Minibinder side chains at a site on bacterial purine-nucleoside phosphorylase

A proline on a strand of bacterial purine-nucleoside phosphorylase lies at the heart of this target site, with helices and loops around it. A 92-residue minibinder meets it mainly through its third and fourth helices.

Target sequence: MKVISACLIGCECRYDQKSCLDQELEQLLREGKAIPVCPEQLGGLPTPRPPAEIIGGTGEDVLDGKARIIDDTGRDVTEEFLMGANQALKLAKTVGATSAILKENSPSCGSSFVYDGSFSGKKVPGVGLTAALFRRNGIEVTSEAKTSNE

Starting binder: DREKYKKLFKKLEEKLEKKETYKEFKEFLNELQEVVEIIPLSPESKIRARKMLFFVESLIEEKEKKKIVKGAFQNTLFSMKMILLYELKYNQ

Computed backbone of the complex, before any changes:
Amino acid sequence: MKVISACLIGCECRYDQKSCLDQELEQLLREGKAIPVCPEQLGGLPTPRPPAEIIGGTGEDVLDGKARIIDDTGRDVTEEFLMGANQALKLAKTVGATSAILKENSPSCGSSFVYDGSFSGKKVPGVGLTAALFRRNGIEVTSEAKTSNE
Amino acid sequence: DREKYKKLFKKLEEKLEKKETYKEFKEFLNELQEVVEIIPLSPESKIRARKMLFFVESLIEEKEKKKIVKGAFQNTLFSMKMILLYELKYNQ
């Protein structure tokens, strides 16, 4: 059983038939091997919502209380992201998931890169909050970038 | 058939937005448990939907913050909708 980021399957403008990632994710859903999860929605954040970035580190630093998550209007949304990450973990355990495919560059889901907090599109190596929490709990995390043959 | 179920899930999402008490959440959970059994999901997909509803039930029983319970319902409704729409796409 896998958890997959809900945003990877909810974008209708990307239903291009040549995307291997979309076809692979669709197949996992049909075969009963995956469930969609959105940690930010599970944290009670509205849809739509302002974009957010981690300030002062990466997702592990947020777990350790050393960094915050701030949206582009200046609001601190760290508590919502933490609640959402913990709910995503609880749901993953409830369904018996041992791995996850999460959205790269996301402050919650990035598995190799996150934005650096400058809101300028600049990326740094690091993990998002949910990805960090999953790895600490023995859930393997990959991203759509590793499953793509671009 | 896909449009029929898109309308069903839109109505369910609208109902969820109006729920404000744990009693209402429990009643809505019971409604969704019935919906899972009557919509044309595969047996494997019904198992996943039941597990997601069990997760929501645990939050209600723990008296988790209402916005978190609503978020869990929203995630579950989105998941059920997308799984069903993809299954219908390949069965038609």

All structures here are modeled, and the effects on binding are estimates that no experiment has tested. Binder helix 4 crosses the proline, target P36, while helix 3 covers target I35 and L91. Each variant is made from, and compared with, the best design so far, called the reference.

1. R48→H, in helix 3, is predicted to benefit binding. Arginine rests against target M1, G32 and I35 and hydrogen-bonds to the backbone of L29 and A34. Histidine keeps M1 and G32 and bonds to the G32 backbone instead, while binder I83 gains contact with target P36. A shorter, mostly uncharged side chain may suit this rather nonpolar patch. This variant becomes the reference.

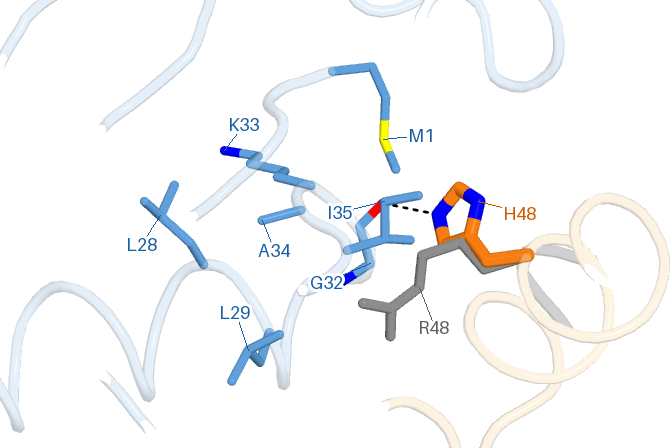
R48→H near target M1, G32 and I35, with the old side chain gray, the new one orange and target residues blue. The close-ups each come from a single predicted structure, whose polar contacts are dashed; the description keeps to bonds found in a majority of the models.

2. Y90→A, in helix 4, leaves modeled target engagement comparable to the reference. Tyrosine lies against target E26 and R30, and alanine retains only R30. The ring apparently adds little, but the reference stays as it is.

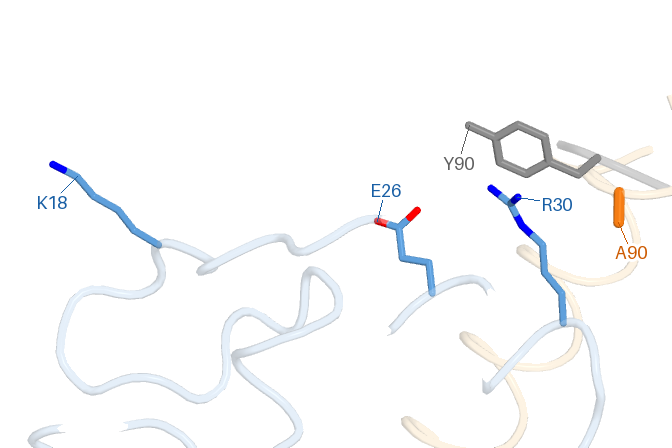
Y90→A beside target E26 and R30.

3. With Q74→F, in helix 4, computed binding comes out far weaker. Both side chains contact target Q41, so the contacts don't explain the drop. Possibly a rigid ring is a poor substitute for a flexible amide next to a polar partner. Q74 stays.

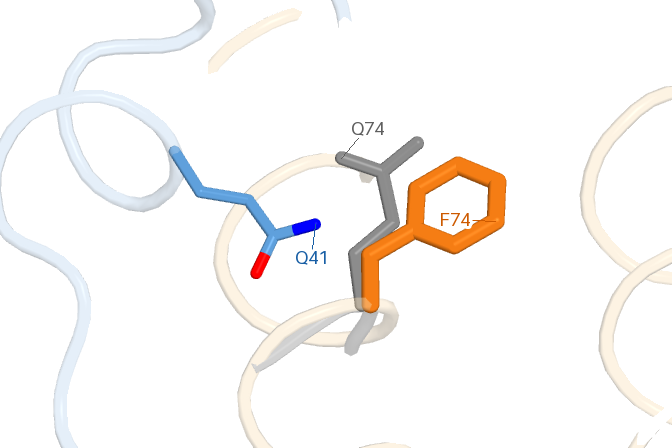
Q74→F beside target Q41.

4. The expected outcome of G71→W, in helix 4, is a large loss of binding. Glycine only grazes target Q41 and L42, and with tryptophan the binder cannot be placed reliably. The helix probably passes too close to the target here to accommodate an indole, and G71 is retained.

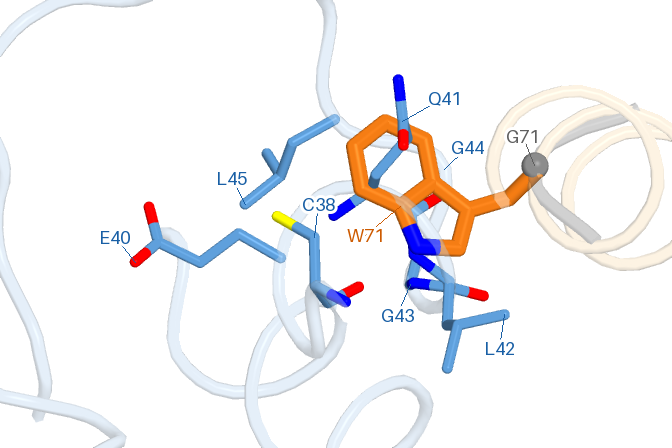
G71→W laid onto the earlier design's pose, near target Q41, L42 and G43.

5. For M82→R, in helix 4, predicted binding goes down. Methionine makes nonpolar contact with target I9, whereas arginine hydrogen-bonds to the I9 backbone and forms a salt bridge with target E26. Binder F78 also picks up target C11, and binder I83 loses target P36. The new polar bonds may not repay the lost packing and the cost of stripping water from a charge. M82 stays.

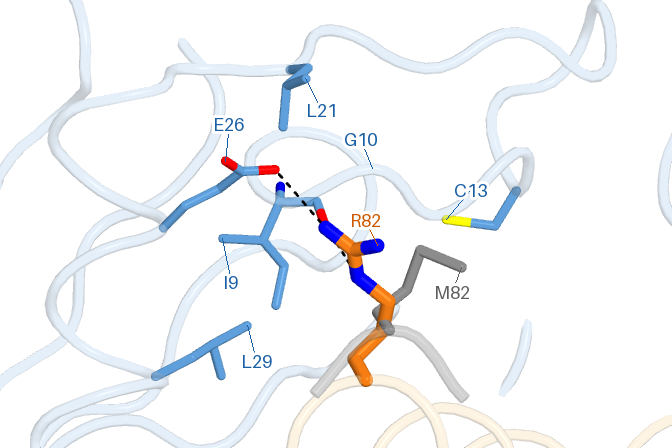
M82→R near target I9 and E26.

6. Applied together, E64→L in the loop before helix 4, and I68→K and Y90→F within that helix, are predicted to be strongly detrimental. In the reference, E64 skims target Q87, I68 sits against target G43, M83 and Q87, and Y90 meets target E26 and R30. The variant has no dependable bound arrangement. A charge at 68 is a plausible culprit, but no replacement is isolated here, and all are discarded.

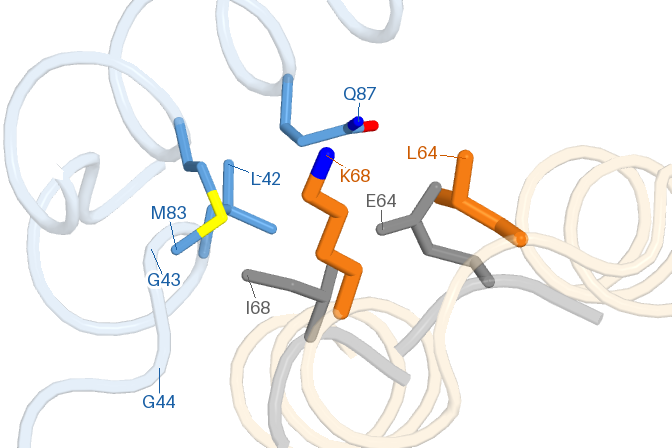
I68→K and E64→L near target G43, M83 and Q87.

7. A72→K, in helix 4, sharply reduces modeled engagement. Alanine just brushes target L42, and the lysine variant yields no trustworthy complex. A long, charged chain likely has neither room nor a suitable partner beside that leucine. A72 stays.

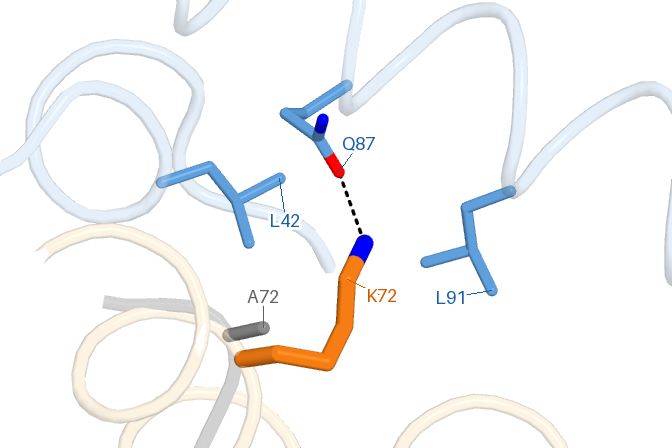
A72→K near target L42, Q87 and L91.

8. With K65→N, in the loop, computed binding comes out about equal to the reference. Lysine's marginal contact with target M83 gives way to no consistent contact, and binder K67 loses its salt bridge to target E80. Neither interaction seems to matter much, and the reference is unchanged.

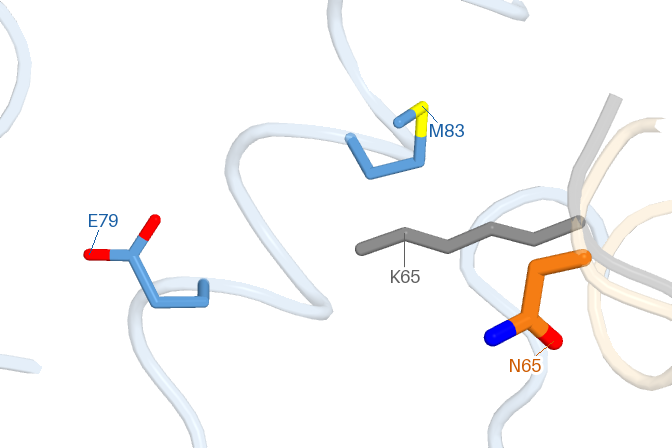
K65→N near target E79 and M83.

9. The predicted outcome of N75→W, in helix 4, is a severe loss of binding. Asparagine hydrogen-bonds to the backbone of target C38 and nestles against L42, whereas tryptophan leaves the binder's placement uncertain. A small amide can approach a main chain closely, which the bulky ring presumably cannot. N75 stays.

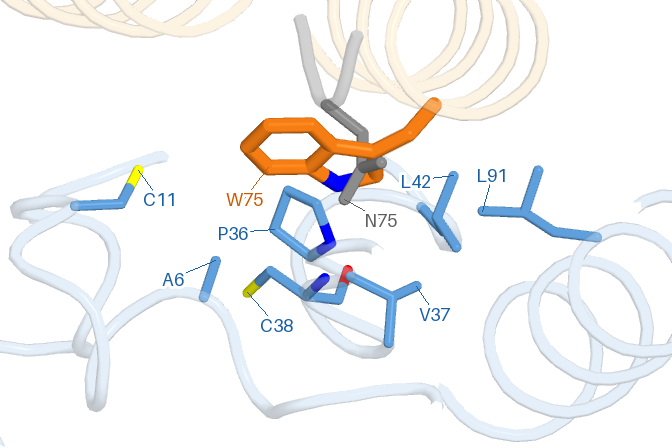
N75→W near target P36, C38 and L42.

10. For K51→E, in helix 3, expected binding shows no real movement. Glutamate leans on target V95 just as lysine does, and binder K65 gains a salt bridge to target E79. Tolerance of a charge reversal suggests that the contact relies on the side chain's carbon stem. The reference keeps K51.

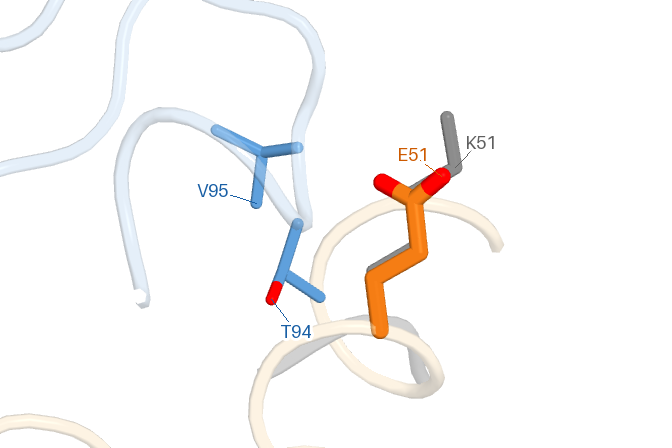
K51→E beside target T94 and V95.

11. At the same position, K51→W is predicted to be highly detrimental. Tryptophan contacts target T94 instead of V95. Binder E62 gains a salt bridge to target K90 and binder N75 reaches target V37, but binder F78 loses target P36. These scattered changes suggest that the ring shifts the binder's seating, and it is not adopted.

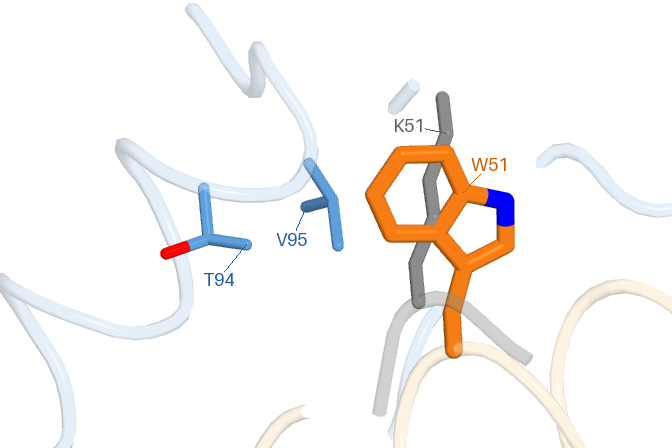
K51→W beside target T94 and V95.

12. S79→A, E87→T and Y90→A, all in helix 4, together improve modeled engagement. A79 gives up serine's hydrogen bond to the target P36 backbone but still sits against the proline. E87 skims target L29 and R30, and T87 only R30. A90 keeps target R30 and drops E26. Since Y90→A alone looks neutral, the gain may involve the others, perhaps through alanine's preference for helices, but their shares cannot be separated. All three enter the reference.

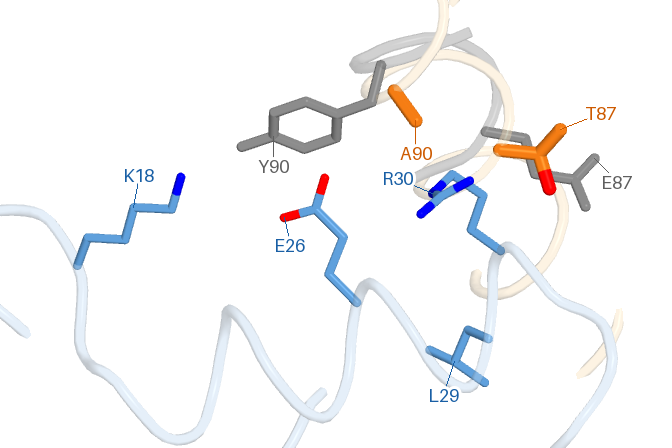
Y90→A and E87→T near target E26, L29 and R30.

13. With I68→H, in helix 4, computed binding comes out weaker. Isoleucine spans target G43, M83 and Q87, while histidine holds only M83, and binder N75 loses a backbone hydrogen bond with target Q41. A flat, polar ring seems to fill this spot less well than a branched hydrocarbon. I68 stays.

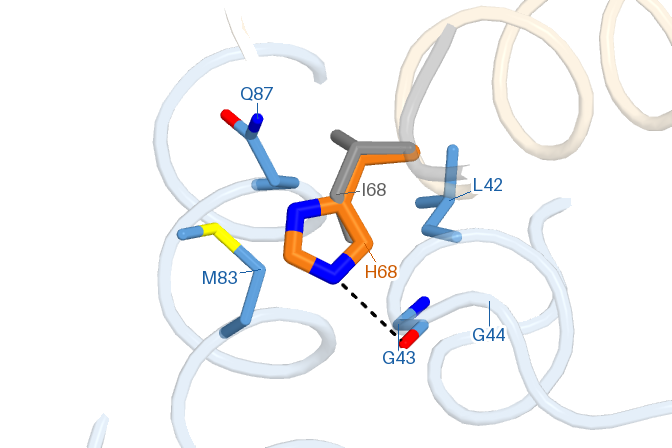
I68→H near target G43, M83 and Q87.

14. The expected outcome of H48→L, in helix 3, is a gain in binding. Leucine forfeits the hydrogen bond to the target G32 backbone, keeps contact with M1 and G32, and adds I35 and V95. Binder I83 moves from target P36 to L29, and binder Y86 gains target I9. The progression from arginine through histidine to leucine suggests that nonpolar fit counts for more here than hydrogen bonding. L48 is carried forward.

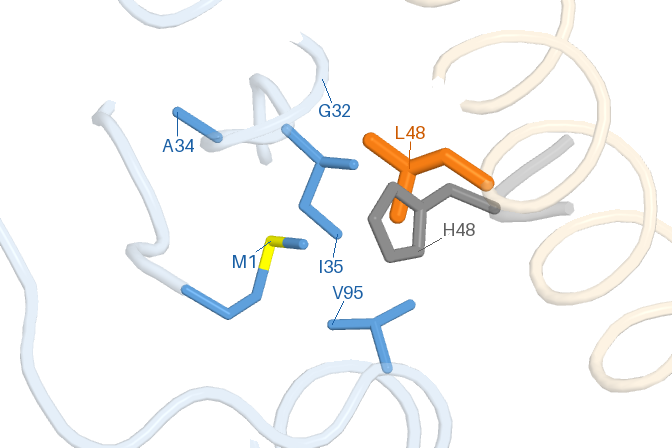
H48→L near target M1, G32, I35 and V95.

15. For I83→T, in helix 4, predicted binding holds about level. Isoleucine's contact with target L29 fades to a light touch with threonine, while binder M52 gains target L91. Either the L29 contact is minor or the changes offset each other. The reference keeps I83.

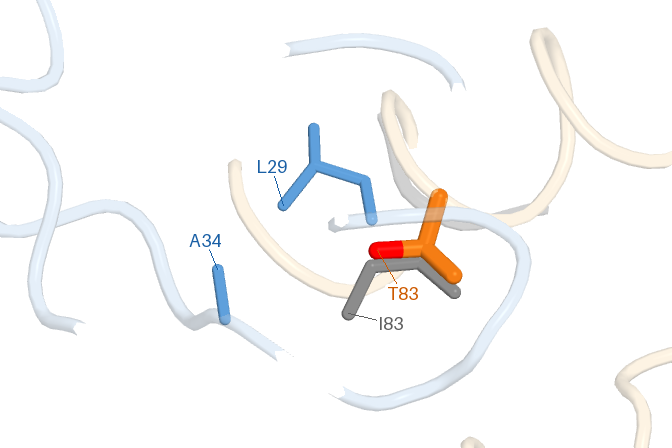
I83→T near target L29 and A34.

The best design overall is variant 14, which carries R48→L, S79→A, E87→T and Y90→A and is predicted to bind far better than the start, with a confidently modeled interface.

Final binder: DREKYKKLFKKLEEKLEKKETYKEFKEFLNELQEVVEIIPLSPESKILARKMLFFVESLIEEKEKKKIVKGAFQNTLFAMKMILLYTLKANQ

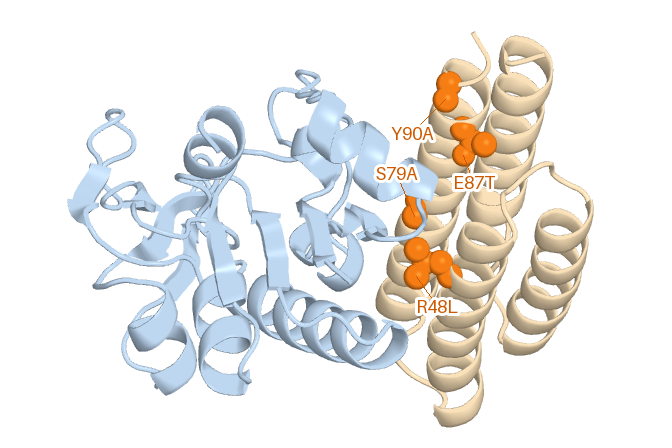
The final complex, with the target pale blue, the binder pale orange and side chains that differ from the start as orange spheres.

The predictions favor a largely nonpolar binder face, with leucine at 48 against target M1, I35 and V95, isoleucine at 68 against target G43, M83 and Q87, and methionine at 82 against target I9. Binder M52, F55, F78 and Y86 extend that face, though none is varied here. Within it, the models prefer amides at binder 74 and 75, the latter bonding to the target backbone at P36 and C38, and very small residues at binder 71 and 72. Binder A79, T87 and A90 are favored as a set.

Binder positions 65, 83 and 90 appear tolerant of smaller side chains, and 51 accepts either charge. The predictions argue against large aromatics at 51, 71, 74 and 75, long positive side chains at 72 and 82, and histidine at 68. On this site, they generally favor keeping a close nonpolar fit over trading it for a hydrogen bond or salt bridge.